# A nanobody against small nuclear ribonucleoprotein E

Target, small nuclear ribonucleoprotein E: MASTKVQRIMTQPINLIFRFLQSKARIQIWLFEQKDLRIEGRITGFDEYMNLVLDEAEEVSIKKNTRKPLGRILLKGDNITLMMNTGK

Starting nanobody, numbered sequentially along the chain: QVQLQESGGGLVQAGGSLRLSCVASGRIDDSFLSVWFRQAPGKERKFVAAIGGGTIHYAESVKGRFTISRDNAKNTVHLQMNSLKPEDTAVYYCHSFDESTEADYWGKGTQVTVSS

This is the structural model for those sequences.
């Protein structure tokens, strides 16, 4: 893993991010070094560094099974570990 | 299988305009995401503008100055670049992503040089 970082030329992060923006999908985002809190929201914008603007964002605590409304937020791409479509 | 060819690059003075074209050898339809990237010397390739279906998105650094468009009848994607700055100097790459096959296609790039 550490010796070579080869990006597949057939898959670019923008392909997935643009798809989420286009479909207005509500996505769940896992955060770097955070095991309990996740962010949910709809991508309405992104920049060339993959920082995301999320609308209708919520902070989700898995351990407490609670949600805190956040509204519109900017999420730094450096903090994102994983993004998935919630199906909602 | 799609082959992409960029054209329209060149040398231009700051404040000037250029229009880039990307012609595809195969059919491009609504299942394709078309993207312009650029790569400045010594830097990583960065997103500039994207068009897919009826959705368009721009990098903040070019918003209001660049316009992406697609001509489906000619299998061509354009990037109109206005109010050019020296910071826009880069090799510009056309990219297309076919959603149905999950295949990425790249052009060879066209040089844009903006002199001050």
């Amino acid at each position: 893993m550490a010796s070579t970082k080869v990006q597949r030329i057939m898959t670019q992060p923008i392909n997935l991010i643009f798809r989420f923006l286009q479909s207005k999908a509500r996505i769940q985002i896992w955060l770097f070094e955070q095991k309990d809190l996740r962010i949910e929201g709809r991508i309405t914008g992104f920049d060339e560094y993959m920082n995301l603007v999320l609308d209708e964002a919520e902070e989700v605590s898995i351990k407490k099974n609670t949600r805190k409304p956040l509204g519109r937020i900017l999420l730094k791409g450096d903090n994102i570990t994983l993004m998935m479509n919630t199906g909602k | 299988q799609v082959q992409l060819q960029e054209s329209g690059g060149g040398l231009v003075q700051a404040g000037g305009s250029l229009r880039l074209s990307c012609v595809a050898s195969g059919r491009i339809d609504d299942s394709f995401l078309s993207v312009w990237f650029r790569q400045a010397p010594g830097k990583e390739r960065k997103f500039v503008a994207a068009i897919g279906g009826g959705t368009i998105h721009y990098a903040e650094s070019v918003k209001g100055r660049f316009t992406i468009s697609r001509d489906n009848a000619k299998n061509t994607v354009h990037l109109q670049m206005n109010s050019l700055k020296p910071e826009d100097t880069a090799v510009y790459y056309c990219h297309s992503f076919d959603e149905s096959t999950e295949a990425d296609y790249w052009g060879k790039g066209t040089q844009v040089t903006v002199s001050s």

All structures and outcomes here came from computational prediction, and none was confirmed by experiment.

## CDR3 position 104 and the CDR2 loop

The first mutant changed the binder's aspartate 104 to asparagine, in CDR3, and came out about level with the starting design in the prediction. Asp104 had hydrogen-bonded to the target's Asn15 and the backbone of Thr11, whereas the neutral amide only grazed Gln12 and Asn15. The binder's His57 and Trp106 also lost their packing against target Phe18 and Gln12, respectively. The contacts did not explain why these losses cost so little. The starting design remained the best design so far.

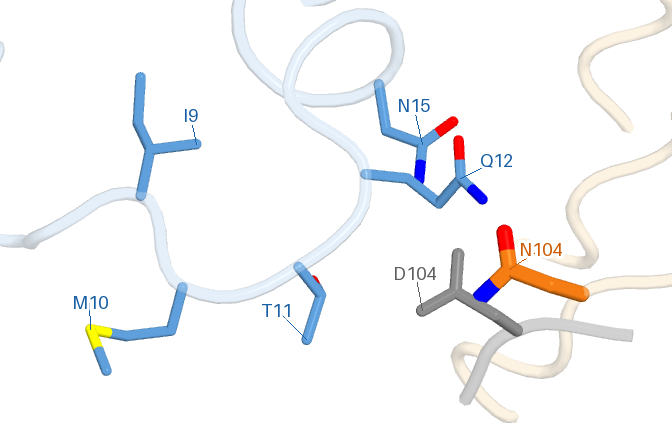
Aspartate 104 to asparagine near target Thr11, Gln12 and Asn15, with the old side chain gray, the new one orange and target residues blue. Dashes in these pictures mark polar contacts in a single prediction; only those that persist from model to model count as bonds in the text.

Combining aspartate 104 to asparagine with threonine 55 to serine, in CDR2, put the next mutant far behind in the prediction. Thr55 had rested against Phe18 and Gln22 on the target's helix, and the mutant had no reliable binding pose. Since Asn104 alone had made little difference, suspicion fell on serine, which keeps threonine's hydroxyl but lacks a methyl group for packing.

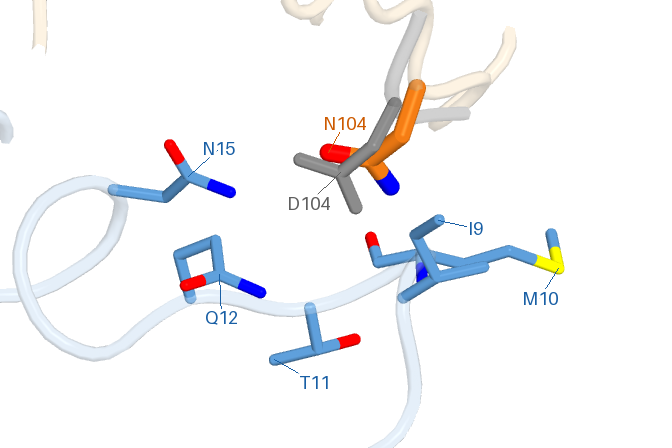
Aspartate 104 to asparagine near target Thr11 and Asn15, with the mutant laid onto the earlier design's pose.

A mutant carrying glycine 53 to serine in CDR2 and aspartate 104 to glycine also came out far behind. Gly53 had only brushed the target's Gln22, and the new complex was too uncertain to read. Serine may have restricted the CDR2 backbone, while glycine removed the hydrogen-bonding side chain at 104, but the effects could not be separated.

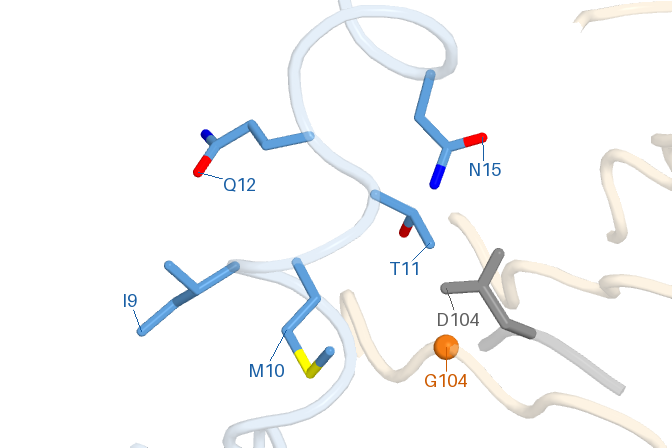
Aspartate 104 to glycine, with target Ile9 through Gln12 and Asn15.

## The face of the target's helix

Changing threonine 55 to lysine, alone, left the design far behind in the prediction. Threonine's packing against target Phe18 and Gln22 gave way to an unsettled pose. A long, charged side chain plausibly suited this partly aromatic surface poorly.

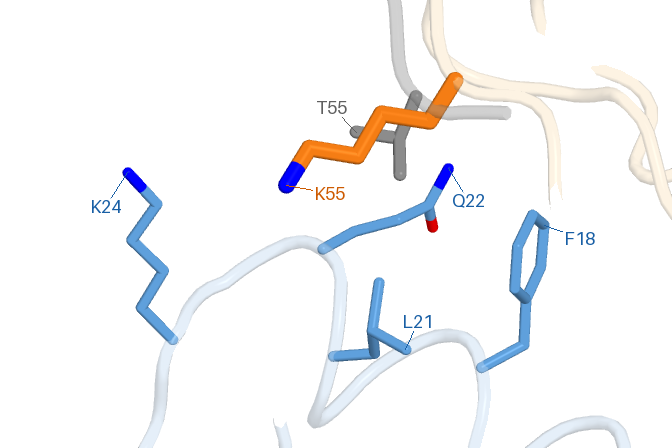
Threonine 55 to lysine beside target Phe18, Leu21, Gln22 and Lys24.

With threonine 55 to phenylalanine, the mutant again fell far behind. An aromatic ring might have seemed a natural partner for the target's Phe18, yet no convincing complex emerged. Together with the serine and lysine results, this suggested that the site favored threonine's compact, branched shape over added hydrophobic bulk.

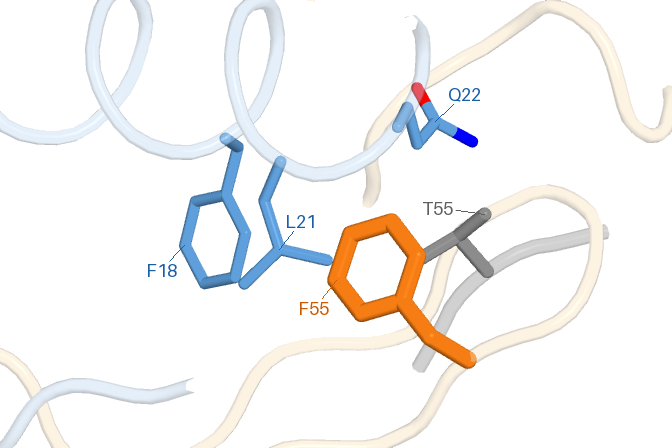
Threonine 55 to phenylalanine beside target Phe18, Leu21 and Gln22.

The CDR3 edit of glutamate 99 to lysine came out far behind in the prediction. Glu99 had lain against the target's Arg19 and formed a salt bridge with it, and the mutant could not be placed with confidence. Reversing the charge probably turned an attraction into a repulsion.

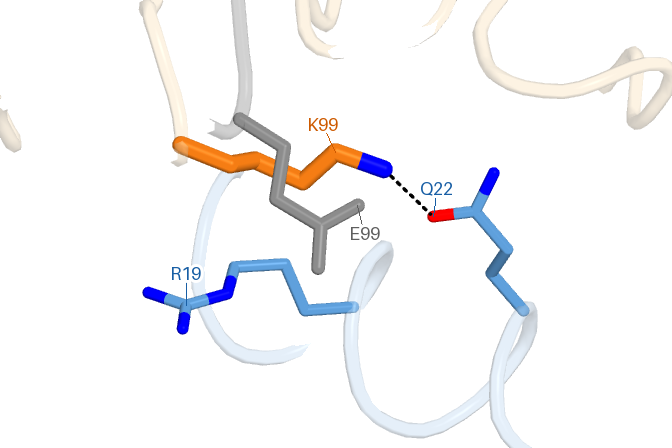
Glutamate 99 to lysine near target Arg19 and Gln22.

Leucine 33 to proline in CDR1, together with glycine 53 to leucine, finished far behind as well. Leu33 had covered the target's Asn15 and Phe18, with Gly53 just reaching Gln22, and no dependable pose remained. Proline constrains the backbone and leucine needs much more room than glycine, so either could have disturbed the fit against the helix.

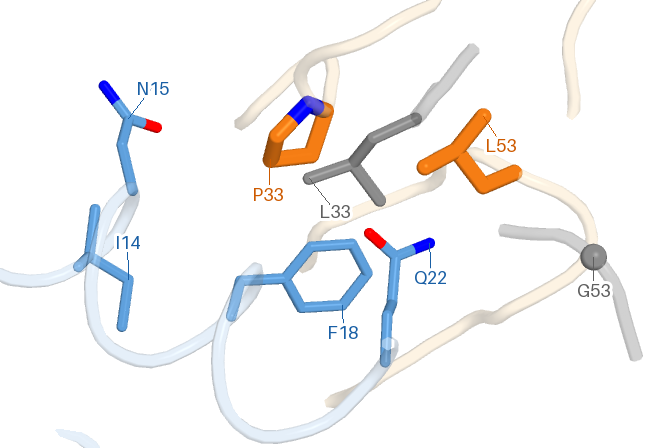
Leucine 33 to proline and glycine 53 to leucine, with target Ile14, Asn15, Phe18 and Gln22.

## CDR1, CDR3 and the target's N-terminal loop

Changing aspartate 104 to tryptophan put the mutant behind in the prediction, and the starting design was still the best design so far. The bulky indole could not accept the hydrogen bonds that aspartate had drawn from the target's Thr11 backbone and Asn15. As asparagine had given up those bonds harmlessly, size was the likelier problem, though the pose was too doubtful to show it.

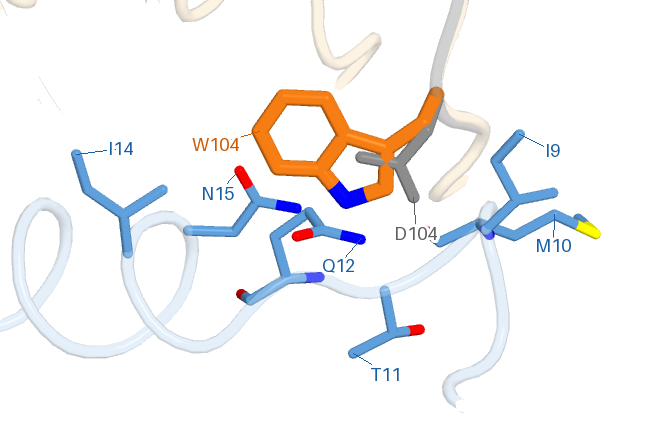
Aspartate 104 to tryptophan near target Thr11, Gln12, Ile14 and Asn15, with the mutant laid onto the earlier design's pose.

The mutant pairing leucine 33 to histidine with aspartate 104 to glutamate came out ahead in the prediction. His33 kept leucine's packing against target Asn15 and Phe18 and added a hydrogen bond to Asn15. Glu104, a methylene longer than aspartate, retained the bonds to Asn15 and the Thr11 backbone, and added bonds to the Thr11 side chain and Gln12 backbone. It also lay along Met10 through Gln12 and paired its own backbone with that of Arg8.

Elsewhere, the binder's His95 gained a hydrogen bond to Asn15, its Phe97 packed against Met10, and its Glu102 formed a backbone hydrogen bond with Met10. Binder Val35 lost contact with Ile14, and framework Lys46 with Glu48 and Tyr49. The richer network around the target's loop and Asn15 probably outweighed these losses, although neither edit could be credited alone. Both were carried forward in the new best design so far.

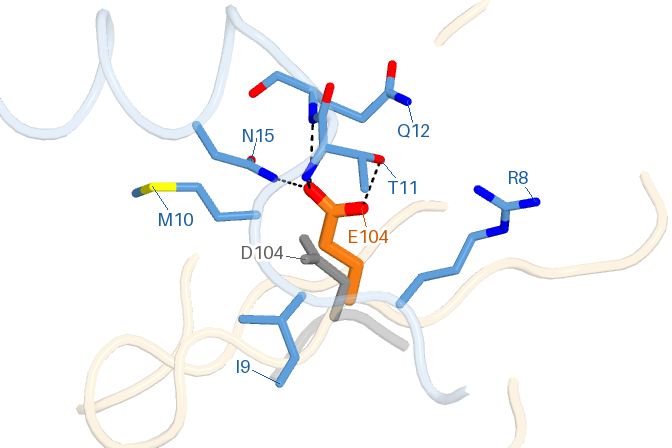
Aspartate 104 to glutamate, with target Arg8 through Gln12 and Asn15.

On that background, phenylalanine 97 to tryptophan and glutamate 102 to leucine, both in CDR3, came out far behind. Trp97 still touched the target's Asn15 but traded Met10 for Ile9 and Arg19. Leu102 packed against Ile9, giving up glutamate's salt bridge with Arg19 and its backbone bond and packing with Met10. Binder His33 lost its hold on Asn15, and Glu104 its bond to Arg8. The added hydrophobic contacts apparently could not make up for the disrupted polar network.

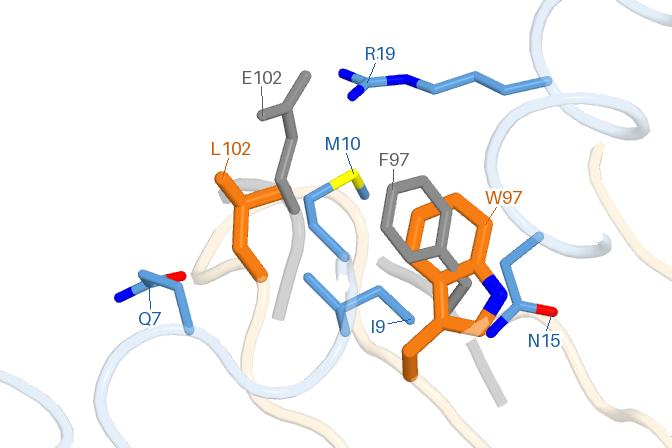
Glutamate 102 to leucine and phenylalanine 97 to tryptophan, with target Ile9, Met10, Asn15 and Arg19.

Serine 31 to aspartate, in CDR1, came out about even with the best design so far and was not kept. Neither side chain made lasting contact with the target, so the added charge presumably had no partner.

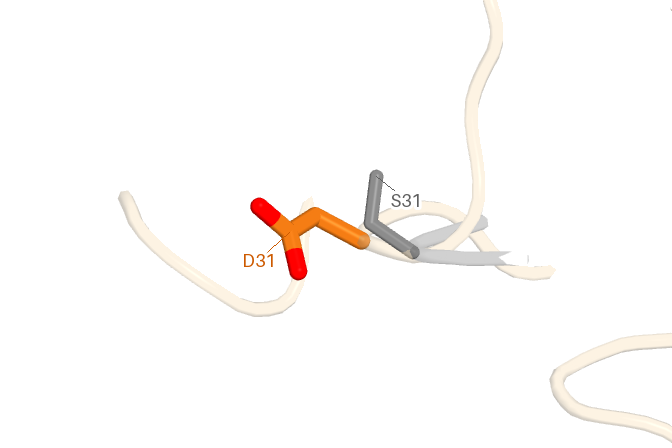
Serine 31 to aspartate, with no target residue close enough to be drawn.

## The target's strand and Arg19

Two CDR2 edits, isoleucine 51 to lysine and histidine 57 to arginine, together landed far behind in the prediction. Ile51 had scarcely met the target's Phe18, but His57 had packed against Leu21, Gly45 and Phe46 and hydrogen-bonded to the Phe46 backbone. The mutant had no trustworthy pose. Long, positive side chains may have fitted this largely nonpolar patch badly, or the loss of isoleucine may have unsettled the binder's own fold.

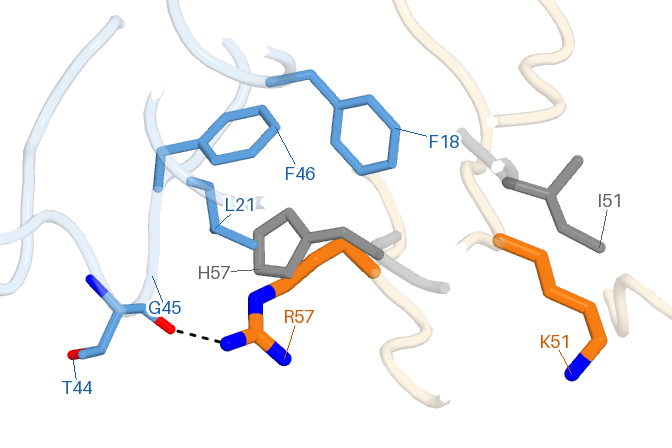
Histidine 57 to arginine and isoleucine 51 to lysine, with target Phe18, Leu21, Gly45 and Phe46.

The single edit of glutamate 102 to asparagine came out behind. The shorter, neutral side chain made a hydrogen bond to the target's Arg19 in place of the salt bridge, and both the packing and the backbone bond with Met10 disappeared. Glutamate's length and charge seemed to let one residue link the target's loop and helix.

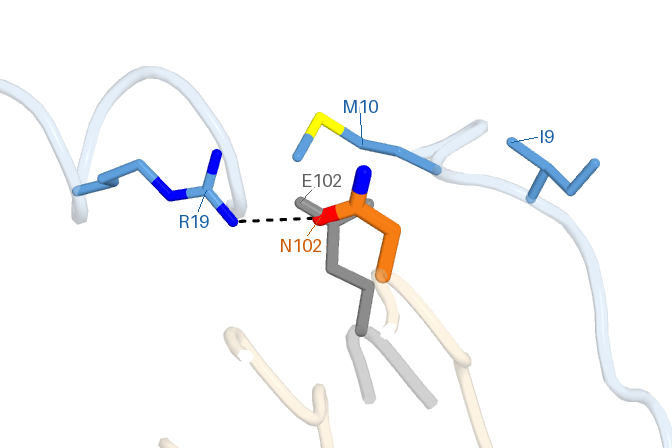
Glutamate 102 to asparagine, with target Ile9, Met10 and Arg19.

When threonine 55 to leucine was joined with histidine 57 to tyrosine, the mutant trailed far behind in the prediction. Both edits enlarged residues lining the target surface from Phe18 and Gln22 across to Phe46, and the binding geometry became uncertain. Crowding was a plausible cause, in keeping with the other replacements of Thr55, but tyrosine's share was unknown.

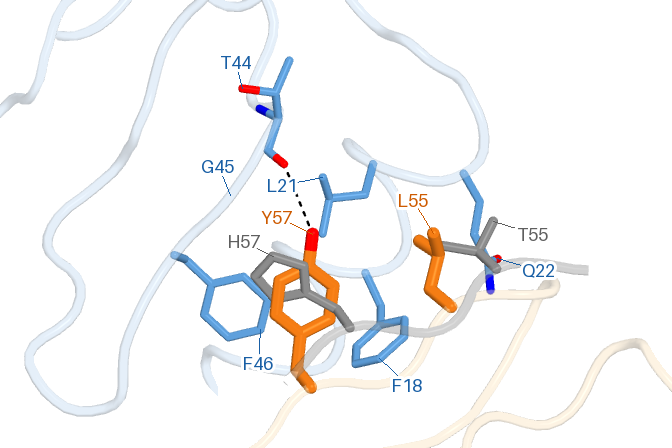
Histidine 57 to tyrosine and threonine 55 to leucine, with target Phe18, Leu21, Gln22 and Phe46.

Glutamate 99 to proline with glutamate 104 to glutamine came out behind the best design so far. Pro99 packed against the target's Arg19 and hydrogen-bonded to it through the backbone, but the salt bridge was gone. Gln104 only skimmed Met10 through Gln12, where glutamate had been extensively bonded, and binder Phe97 and Glu102 both lost Met10. His33 gained contacts with target Arg19 and Gln22. CDR3 seemed to have loosened its grip on the target's loop, though the cost could not be assigned to one edit.

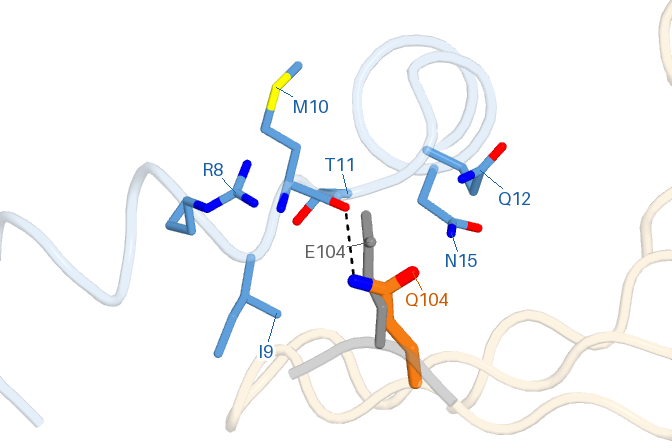
Glutamate 104 to glutamine, with target Arg8 through Gln12 and Asn15.

Histidine 57 to asparagine, alone, came out ahead in the prediction. Asn57 no longer packed against the target's Gly45, but kept the contacts with Leu21 and Phe46 and the hydrogen bond to the Phe46 backbone. Binder Thr55 now reached Leu21, and framework Ser61 gained a backbone hydrogen bond to target Glu48. The smaller amide may have done histidine's polar job while letting its neighbors settle closer. This mutant became the best design so far.

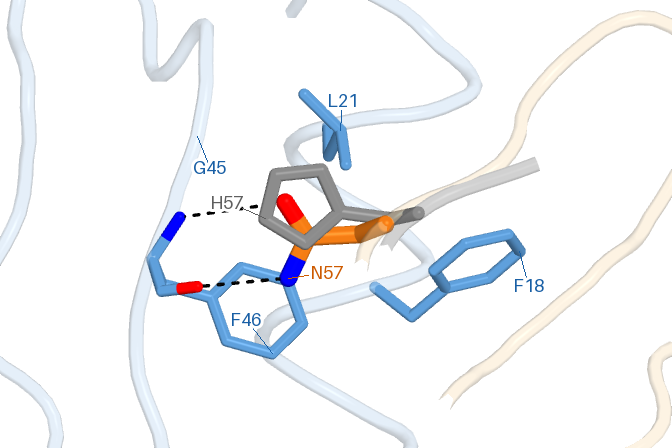
Histidine 57 to asparagine, with target Phe18, Leu21, Gly45 and Phe46.

With Asn57 in place, isoleucine 51 to valine plus glutamate 99 to glycine fell far behind. Valine trimmed a residue that hardly reached the target's Phe18, while glycine removed the salt bridge to Arg19, and no credible pose was found. The lost charge fitted the other results at position 99, but a looser CDR3 or altered packing at 51 could also have contributed.

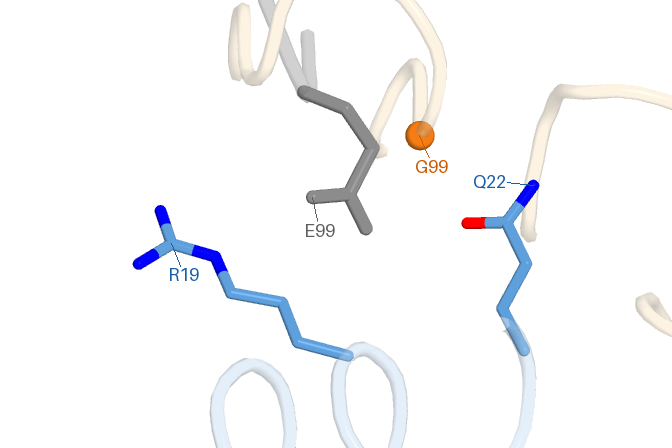
Glutamate 99 to glycine near target Arg19 and Gln22.

A mutant combining serine 31 to aspartate with glutamate 102 to asparagine came out behind in the prediction. Asp31 again stayed clear of the target, and Asn102 again held only a hydrogen bond to Arg19. The binder also lost Glu99's salt bridge to Arg19, Phe97's packing on Met10 and Glu104's packing on Gln12. The earlier single edits pointed to Asn102 as the likely cause.

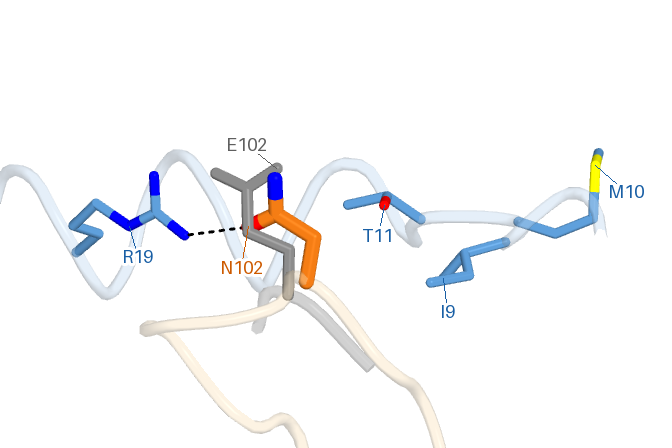
Glutamate 102 to asparagine, with target Ile9, Met10, Thr11 and Arg19.

## The whole interface

The best design overall carried leucine 33 to histidine, histidine 57 to asparagine and aspartate 104 to glutamate. It came out far ahead of the start in the prediction, with an interface modelled at moderate confidence.

Final nanobody: QVQLQESGGGLVQAGGSLRLSCVASGRIDDSFHSVWFRQAPGKERKFVAAIGGGTINYAESVKGRFTISRDNAKNTVHLQMNSLKPEDTAVYYCHSFDESTEAEYWGKGTQVTVSS

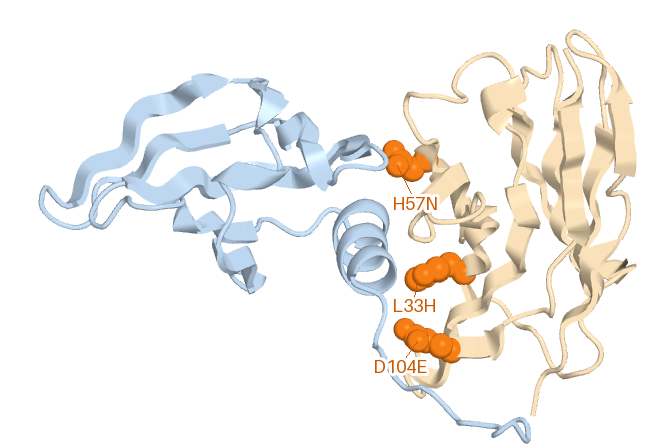
The final complex, with the target pale blue, the binder pale orange and side chains that differ from the start as orange spheres.

Against the target's N-terminal loop and Arg19, the predictions favored an acidic CDR3. Binder Glu104 bonded to Arg8, Thr11, Gln12 and Asn15, Glu102 linked Met10 to Arg19, and Glu99 made its own salt bridge with Arg19. Target Asn15 was also met by hydrogen bonds from His33 and His95 and by packing from Phe97, although His33 and Glu104 were only ever introduced together.

Across the helix and strand, the predictions favored compact CDR2 residues: Ala50 and Thr55 against target Phe18, the Gly52 backbone bonded to Gln22, and a small polar Asn57 bonded to the Phe46 backbone. Binder Val35, Phe37 and Phe47 covered target Ile14, and residues 59 to 61 met Glu48, though none of these was varied.

The changes to avoid, by these predictions, were replacing Thr55 with a smaller, bulkier or charged residue, removing or reversing the charge at 99 or 102, and putting tryptophan at 104. Larger residues at 53, 57 and 97 and replacements of Ile51 were also disfavored, but only on the evidence of paired edits.